Antibody variants against a DUF4174 domain protein

The surface covered by this binder, on a DUF4174 domain-containing protein from Sphingobacteriaceae, was made mostly of loops, one bearing proline and aspartate and another rich in lysine and alanine. The binder was an antibody Fv. All structures and outcomes here were computed, and no binding was measured.

Target sequence: MNKLTLSILILIFSTLQSSAQQNNKREIWLFTPDADNASFITQKSALTDAAGLNERDLIVHEVVGVKANQTKFKKYKAAAKTFTFILIGKDGGEKLRSNQPISKEKLYRTVDDMPMRKSEMKRQKP

Starting design: VH: EVQLQESGPGLAKPSQTLSLTCSVTGSSITKGFWNWIRKFPGNKLEYMGYIFSNGDTYYNPSLKSQISITRDTSKNHYYLQLNSVTTEDTATYYCARTDYNPAGMDVWGTGTTVTVSS VL: DIVLTQSPASLPVSLGQRATISCRASKSDGPDFTGFVHWYQQKPGQPPKPLIYLASNLASGVPARFSGSGSGTDFTLNIHPVEEEDAATYYCQHYYGDDETFGGGTKLEIK

This is the structural model for those sequences.
């Protein structure tokens, strides 16, 4: 009983913290018709560097299945039959879109070249 | 090598149900999207719909009351059924595969012509 | 929902020249989404075959004299130099979510 109650509190806190951070997060949106899509699998393997993602304020959204997610596919203009990668900056603007996997190196270079990110890096934490 | 081949009646009468088969070799229909397309006299193409690897279907809204796409995974066949046909359904019918990357119709059958007339 | 208008409907061209085929969508739902357009080539007595995927990517086995470009509502297919085997009807296909629509076709003829 205490383990379940503690788990619920941790999930609620994580959800609230994630919601508060979403206004200051760069968003990666991954769209795929199914979880077995080879590009989707490759893309997920390129996004396992939790430290690098967190340093760049990157969060990952996975949208799997067209019929269950028609509104999101339409909203983000993701084609139903293919993998789509989308990067959205902190200003809400789309910065990168690809129907092929994006390498970790290309992702980080793209983010690190953004003016806001350059300012973040110059302010270096003490 | 992936190959698709349509088969059908060649001739149908108005108000009947048109039934077509796509026989697939060289790939399993449990992967990818399996489409039906038709070409009318005058060379206009119409996308009709698909059945996806998980059995989900999509139908062109203009056809939604008439069309059904089904499959038999054990035979590696998928099917088109079009109810209540009219002479406007006279066309060459194609089956086609969409692979995930790139997401176009990369392999097509040779087509089967169906004439709807009384 | 989305209507594709191809122009021209018929395109006579001399060998070695450039052929340019236009495909316009009736609306655009955002900037720079090249994944909305495919191009197909269909020769008489054959099924359509893929030519260009995702506006600009050549399908396997397609010669480099074919190219595609465009974004938003305006897409083009270019053939340069035109060769005799390029006589065919060319179709654009636009898709958006799970909506799929073909253009009316452009018949390329060698003068």
């Amino acid at each position: 009983m205490n383990k379940l109650t503690l788990s619920i509190l941790i999930l609620i806190f994580s959800t609230l913290q994630s919601s508060a951070q979403q206004n200051n997060k760069r968003e990666i949106w991954l769209f795929t018709p199914d979880a077995d899509n080879a590009s989707f699998i490759t893309q997920k393997s390129a996004l396992t560097d939790a430290a690098g993602l967190n340093e760049r304020d990157l969060i990952v959204h996975e949208v799997v299945g067209v019929k269950a997610n028609q509104t999101k596919f339409k909203k983000y203009k993701a084609a139903a039959k293919t993998f789509t990668f989308i990067l959205i900056g902190k200003d809400g603007g789309e910065k990168l879109r690809s129907n092929q996997p994006i390498s970790k190196e290309k992702l980080y270079r793209t983010v690190d070249d953004m003016p806001m990110r350059k300012s973040e890096m110059k302010r270096q934490k003490p | 090598e992936v190959q698709l081949q349509e088969s059908g009646p060649g001739l149908a009468k108005p108000s009947q149900t048109l039934s077509l088969t796509c026989s697939v070799t060289g790939s399993s229909i449990t992967k990818g999207f399996w489409n039906w397309i038709r070409k009318f006299p005058g060379n206009k193409l119409e996308y009709m719909g698909y059945i996806f690897s998980n059995g989900d279907t999509y139908y062109n809204p203009s056809l939604k009351s008439q069309i059904s796409i089904t499959r038999d995974t054990s035979k590696n066949h998928y099917y088109l059924q079009l109810n209540s046909v009219t002479t406007e359904d006279t066309a060459t019918y194609y089956c086609a595969r969409t692979d995930y990357n790139p997401a176009g119709m990369d392999v097509w059958g040779t087509g089967t012509t169906v004439t709807v007339s009384s | 929902d989305i209507v594709l208008t191809q122009s021209p409907a018929s395109l006579p061209v001399s060998l070695g020249q450039r052929a340019t085929i236009s495909c316009r969508a009736s609306k655009s739902d955002g900037p720079d989404f090249t994944g909305f357009v495919h191009w197909y080539q269909q020769k008489p007595g054959q099924p359509p075959k893929p030519l260009i995927y995702l506006a600009s990517n050549l399908a396997s086995g397609v010669p480099a004299r074919f190219s595609g470009s465009g974004s938003g509502t305006d897409f083009t297919l270019n053939i340069h130099p035109v060769e005799e085997e390029d006589a065919a009807t060319y179709y654009c296909q636009h898709y958006y979510g799970d909506d799929e629509t073909f253009g009316g076709g452009t018949k390329l003829e060698i003068k």

Binder residues carry the prefix H: or L: for the heavy or light chain, target residues have no prefix, and numbering is sequential along each chain. At the start, the target's Lys81 lay between the two chains, forming a salt bridge with L:Glu100 and hydrogen bonds with H:Asn35 and H:Tyr47. Each variant was made from and compared with the reference, the best design so far, which initially was the starting design.

The first variant combined H:F52H and L:E100Y. In CDR-H2, H:Phe52 had rested against Pro33 and Asp34, while L:Glu100 in CDR-L3 had paired with Lys81. The variant was predicted to bind far worse and was dropped. It could not be placed reliably on the target. Removing the countercharge of an enclosed lysine was a plausible cause, although the two changes were not separated.

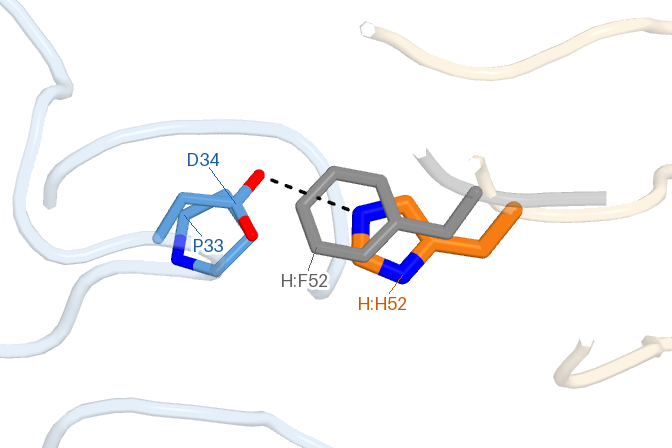
H:F52H near Pro33 and Asp34, with the old side chain gray, the new one orange and target residues blue. Each close-up shows one of several predicted models, with close polar atoms joined by dashes; the text goes by what most predictions agree on, which may be fewer bonds.

Next came H:F33P, H:T98A and L:Y95F. H:Phe33 had contacted Pro33 and Lys81, H:Thr98 had flanked the same lysine, and L:Tyr95 had met Ala79. Predicted affinity decreased sharply, and the reference stood. No dependable complex emerged, but the smaller heavy-chain residues may have opened the walls around Lys81, and proline may also have distorted CDR-H1.

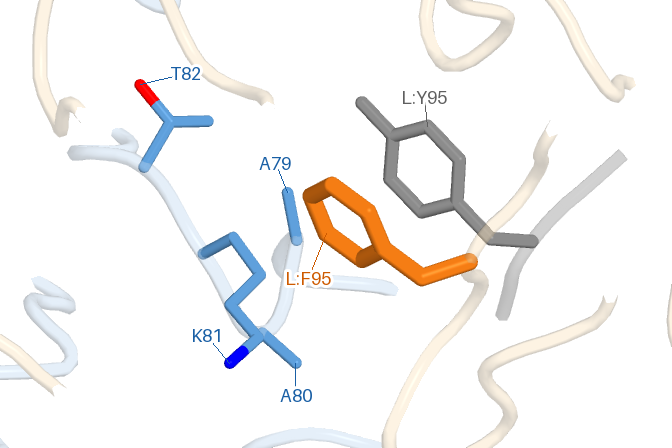
L:Y95F beside target residues Ala79 to Thr82.

L:F36H and L:G97N altered a CDR-L1 ring that grazed Lys77 and a CDR-L3 glycine whose backbone was hydrogen bonded to that of Ala80. By the model, this variant was about as likely to bind as the reference, and it was not adopted. The histidine brushed Ala79, and the asparagine lay loosely along Phe73 and Lys77 to Ala80. These faint contacts perhaps offset the loss of the backbone bond.

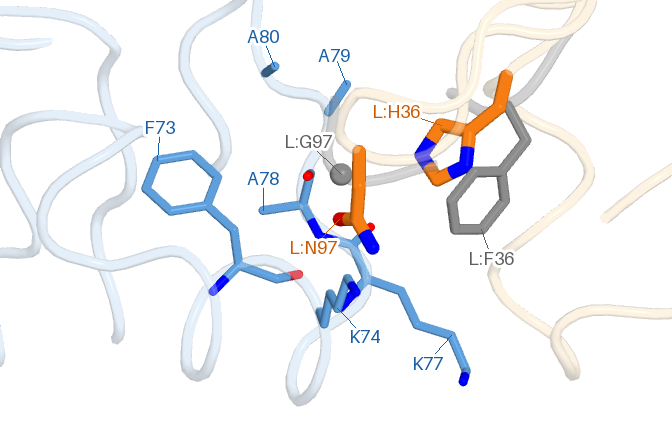
L:G97N and L:F36H with Phe73, Lys74 and Lys77 to Ala80.

H:Y100Q was paired with L:Y96F. H:Tyr100 in CDR-H3 had covered Pro33, Asp34 and Asn37, with hydrogen bonds to Asp34 and, through its backbone, Thr82. L:Tyr96 had leaned on Lys77 and bonded to the Lys74 backbone. The result was a better predicted binder and became the reference. Glutamine kept the Pro33 and Thr82 contacts and bonded to Asn37, while phenylalanine kept only Lys77. A salt bridge from H:Lys31 to Asp36 disappeared. A flexible amide may have suited this polar loop better than a bulky ring, though either change could have contributed.

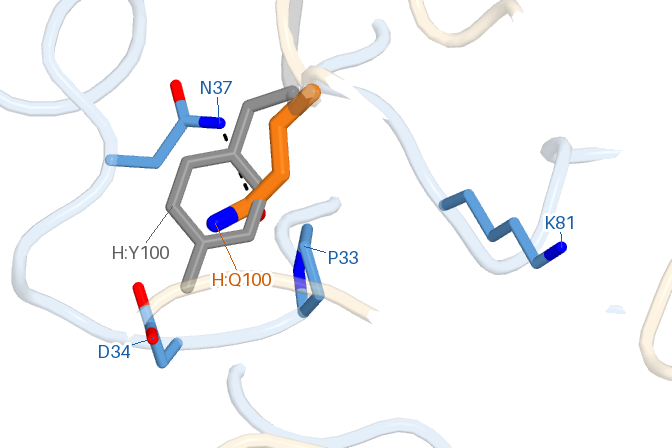
H:Y100Q among Pro33, Asp34, Asn37 and Lys81.

The following variant carried H:F52Y, H:Q100Y and L:F96Y, replacing the ring on Pro33 and Asp34, the glutamine bonded to Asn37 and the ring on Lys77. It was much less likely to bind, by the model, and was discarded without a credible placement. Because two changes were reversions, it differed from the starting design only by the hydroxyl on H:Tyr52. That group may have been hard to accommodate against the Pro33 loop.

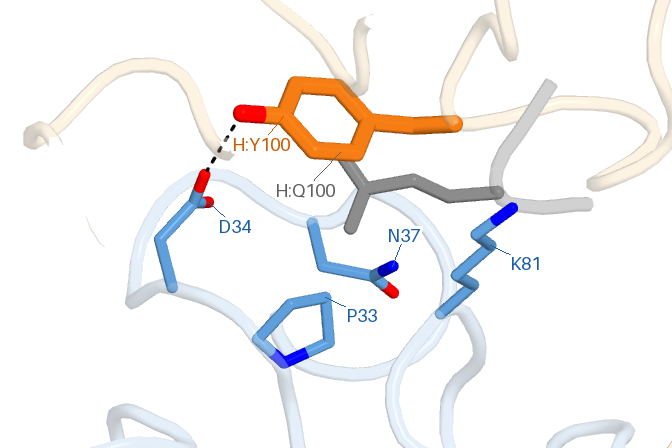
H:Q100Y with Pro33, Asp34, Asn37 and Lys81.

H:N35D and L:F36Y changed the CDR-H1 asparagine bonded to Lys81 and a ring then in faint contact with Lys77, Ala79 and Arg97. Predicted affinity increased, and both changes were carried forward. H:Asp35 formed a salt bridge with Lys81, while L:Tyr36 settled against Ala79 and Asn99 and hydrogen bonded to the latter. Either could explain the gain, since the carboxylate offered the lysine another countercharge and the hydroxyl had a polar partner within reach.

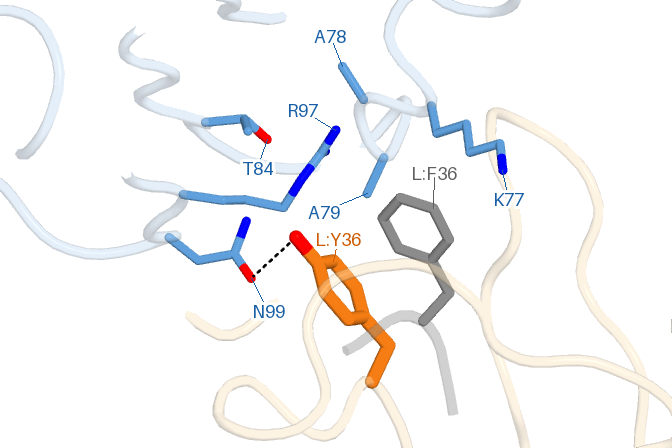
L:F36Y near Lys77, Ala79, Arg97 and Asn99.

The single change L:D98L replaced a CDR-L3 aspartate that scarcely reached Ala80. This variant was predicted to bind better and took over as the reference. Leucine packed against Ala80 and the helical residues Phe73 and Lys74. Elsewhere, the L:Gly35 backbone bonded to Asn99 and L:Tyr95 met Thr82, while H:Gln100 lost its bond to Thr82. A patch formed by a ring, a methyl group and a lysine's hydrocarbon stem probably favored leucine over a charged group that is costly to remove from water.

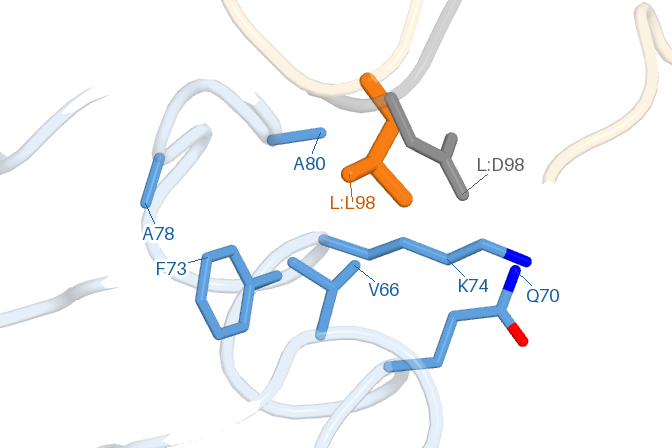
L:D98L with Gln70, Phe73, Lys74 and Ala80.

H:S53E, H:D56S and L:G97E were introduced together. H:Ser53 had just reached Asp34, H:Asp56 had lain against Lys67, and L:Gly97 had bonded to the Ala80 backbone. The variant was a far poorer predicted binder and was set aside. With no trustworthy complex, the cause remained uncertain. Candidates included repulsion from Asp34, loss of an acid beside Lys67, and crowding where glycine had been.

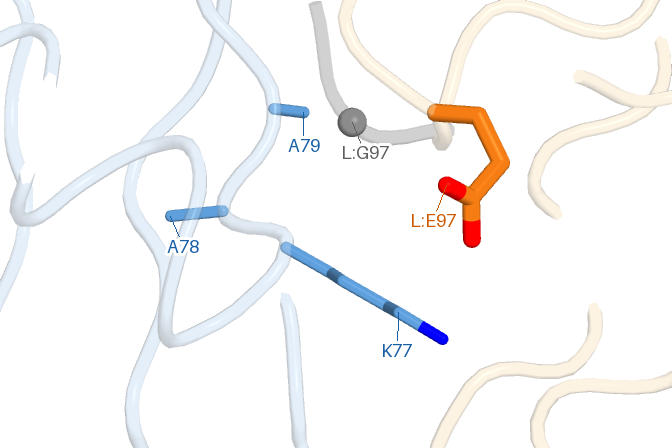
L:G97E near Lys77, Ala78 and Ala79, with the variant laid onto the earlier design's pose.

Another set, H:D56W, L:Y95Q and L:G97Q, changed residues that touched Lys67, Thr82 and Ala80, respectively. Predicted affinity decreased, so the reference was retained. Tryptophan covered Val66 and Lys67. L:Gln97 preserved the Ala80 bond, contacted Lys74 and Lys77, and bonded to the Lys74 backbone. However, L:Gln95 only skimmed the target, L:Leu98 left Phe73 and Ala80, and L:Gly35 lost Asn99. The added contacts apparently did not repay the ones displaced.

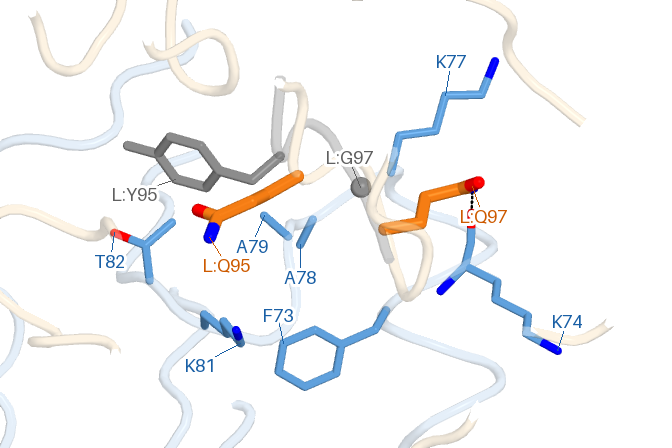
L:G97Q and L:Y95Q with Phe73, Lys74, Lys77, Ala79 and Thr82.

L:F96Y alone restored a hydroxyl to the ring lying on Lys77. Predicted affinity was essentially unchanged, and phenylalanine stayed. Tyrosine made the same contact, so the hydroxyl seemed unimportant. This suggested that H:Y100Q had supplied the earlier gain it shared with L:Y96F.

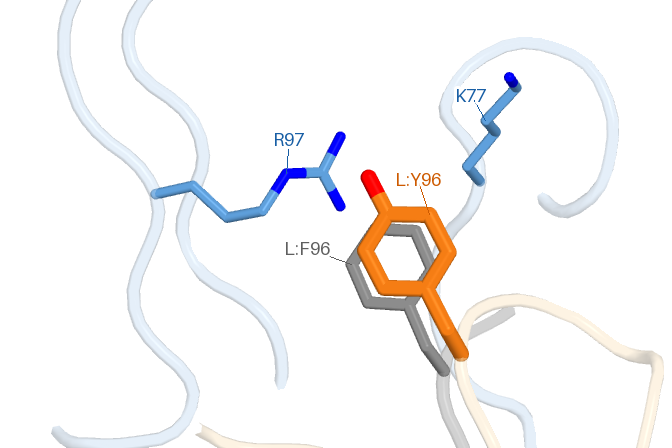
L:F96Y beside Lys77 and Arg97.

In CDR-H2, H:F52H and H:D56E replaced the ring over Pro33 and Asp34 and the acid beside Lys67. The variant was predicted to bind worse and was not kept. Both new residues retained the packing and added hydrogen bonds, histidine to Asp34 and glutamate to the Lys67 backbone. CDR-H3 gained contact with Thr82, but the bonds from H:Gln100 to Asn37 and L:Gly35 to Asn99 were lost. The new bonds may have been worth little in competition with water. That histidine allowed a defined complex here also pointed toward L:E100Y as a cause of the first variant's larger decline.

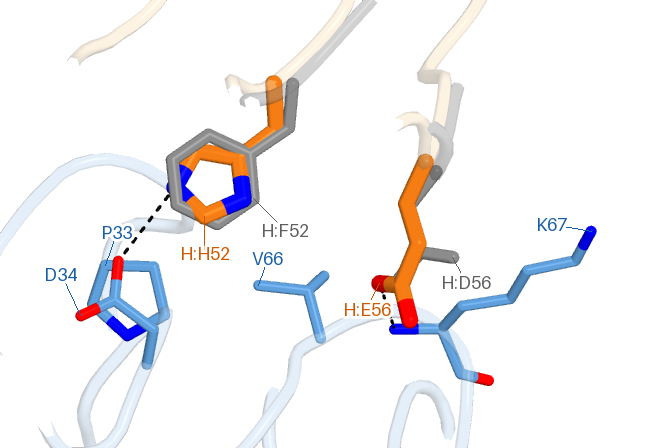
H:F52H and H:D56E with Pro33, Asp34, Val66 and Lys67.

H:Y58E, L:Y95F and L:F96I followed. H:Tyr58 in CDR-H2 had lacked a consistent partner, whereas L:Tyr95 had rested on Thr82 and L:Phe96 on Lys77. By the model, this variant was more likely to bind, and it became the reference. H:Glu58 lay against Val66 and Gln70 and hydrogen bonded to Gln70. L:Phe95 contacted Ala79, and L:Ile96 only grazed Lys77. Extending the interface toward the helix may have helped, as may a less polar ring beside alanine, but no change was isolated.

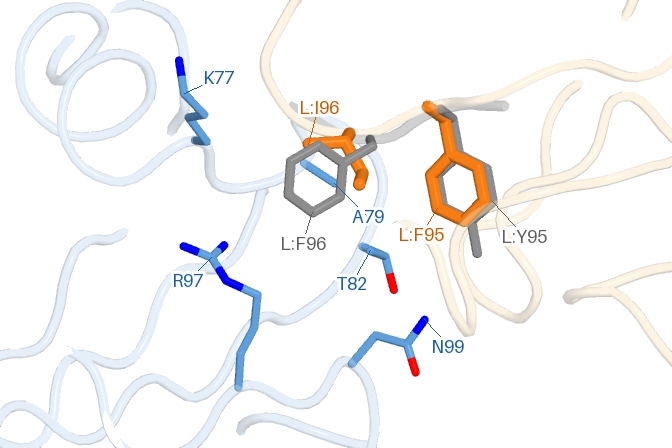
L:Y95F and L:F96I near Lys77, Ala79 and Thr82.

H:E58H then exchanged the glutamate contacting Val66 and Gln70. The variant was predicted to bind about equally well, and glutamate was retained. Histidine made only marginal contact with Gln70, which argued that the glutamate's particular interactions were not essential to the preceding gain.

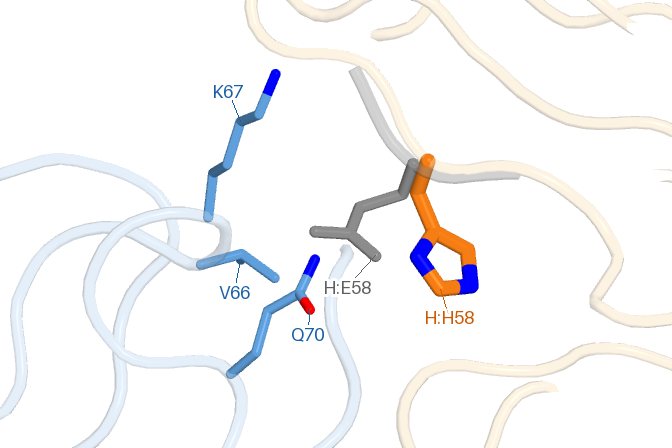
H:E58H with Val66, Lys67 and Gln70.

L:I96Y put a ring in place of the isoleucine at the edge of Lys77. It gave a comparable predicted binder, leaving the reference as it was. Tyrosine packed more fully on Lys77, but H:Lys64 approached the like-charged Lys74, and contacts from L:Pro31 to Arg97 and L:Leu98 to Gln70 lapsed. These effects may have canceled, or the position may simply have mattered little.

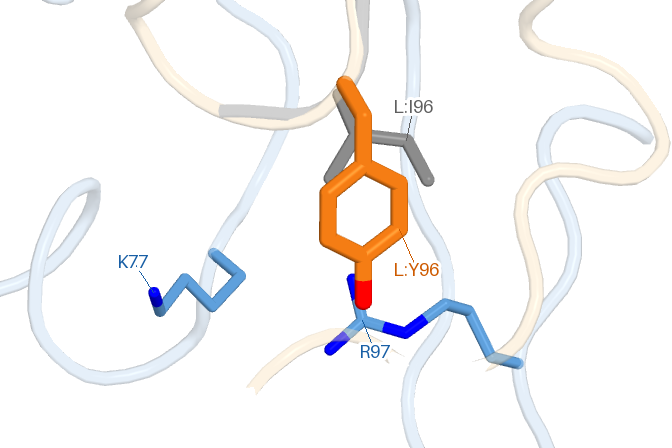
L:I96Y beside Lys77 and Arg97.

L:G97W and L:L98Y enlarged neighboring CDR-L3 residues. In the reference, the glycine shared backbone hydrogen bonds with Lys77 and Ala80, and the leucine sat among Gln70, Phe73, Lys74 and Ala80. The model found this variant less likely to bind, and it was dropped. Both rings packed only against Lys74, and the backbone bonds were gone. H:Ala103 gained Thr82, but H:Tyr50 lost its packing with Ala80, as did H:Glu58 with Val66 and Gln70. The added bulk probably held the surfaces apart.

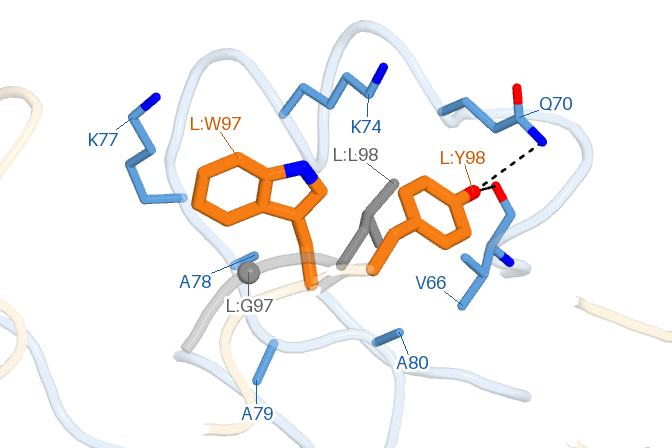
L:G97W and L:L98Y with Gln70, Lys74, Lys77 and Ala80.

L:P31D replaced a CDR-L1 proline that rested against Arg97 on a target strand. Predicted affinity stayed about level, and the change was not adopted. Aspartate formed a salt bridge with Lys77, H:Asn101 bonded to the target's Gln100, and H:Ala103 met Thr82, while L:Gly35 lost its bond to Asn99. The variant seemed to trade one set of peripheral contacts for another of similar worth.

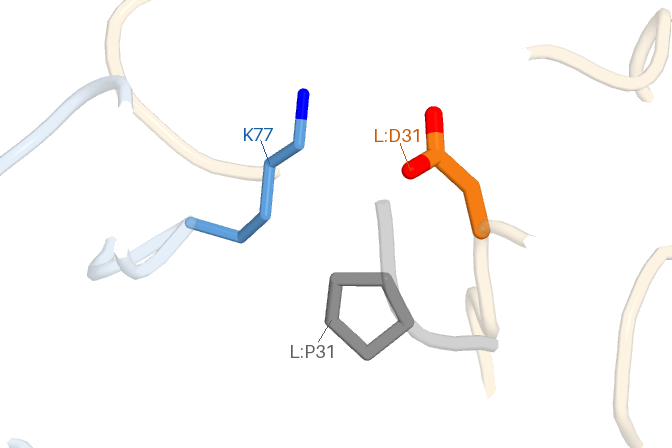
L:P31D near Lys77, with the old binder laid onto the new pose.

The best design overall was the reference that carried H:N35D, H:Y58E, H:Y100Q, L:F36Y, L:Y95F, L:Y96I and L:D98L relative to the start. It was predicted to bind far better than the starting design, and its interface was modelled with confidence.

Final design: VH: EVQLQESGPGLAKPSQTLSLTCSVTGSSITKGFWDWIRKFPGNKLEYMGYIFSNGDTEYNPSLKSQISITRDTSKNHYYLQLNSVTTEDTATYYCARTDQNPAGMDVWGTGTTVTVSS VL: DIVLTQSPASLPVSLGQRATISCRASKSDGPDFTGYVHWYQQKPGQPPKPLIYLASNLASGVPARFSGSGSGTDFTLNIHPVEEEDAATYYCQHFIGLDETFGGGTKLEIK

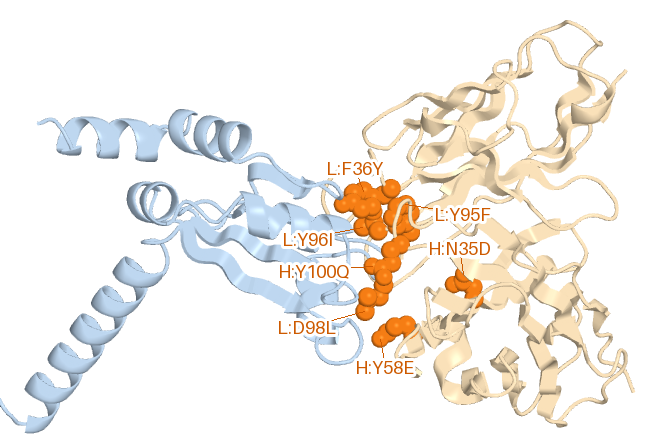
The whole final complex, with the target pale blue, the binder pale orange and side chains that differ from the start as orange spheres.

The predictions favored a binder that enclosed Lys81, with the acids H:Asp35 and L:Glu100 meeting its charge, H:Tyr47 and H:Thr98 supplying hydrogen bonds, and H:Phe33 and H:Tyr50 forming aromatic walls. The clearest single gain came from the aliphatic L:Leu98 against Phe73, Lys74 and Ala80. On evidence mostly from combined changes, the Pro33 loop was best served by the plain ring of H:Phe52 and the amide of H:Gln100, and the surface around Ala79 and Asn99 by L:Phe95 and L:Tyr36. L:Gly97 allowed close backbone pairing, although asparagine was tolerated in one combination. Positions H:58, L:31 and L:96 accepted quite different side chains.

The predictions disfavored variants that stripped charge or packing from around Lys81, made H:Phe52 more polar, replaced H:Asp56, or crowded L:97 and L:98 with large residues, though these changes generally came in groups. Above all, they favored preserving the lysine pocket and the neighboring nonpolar fit over adding polar contacts at the rim.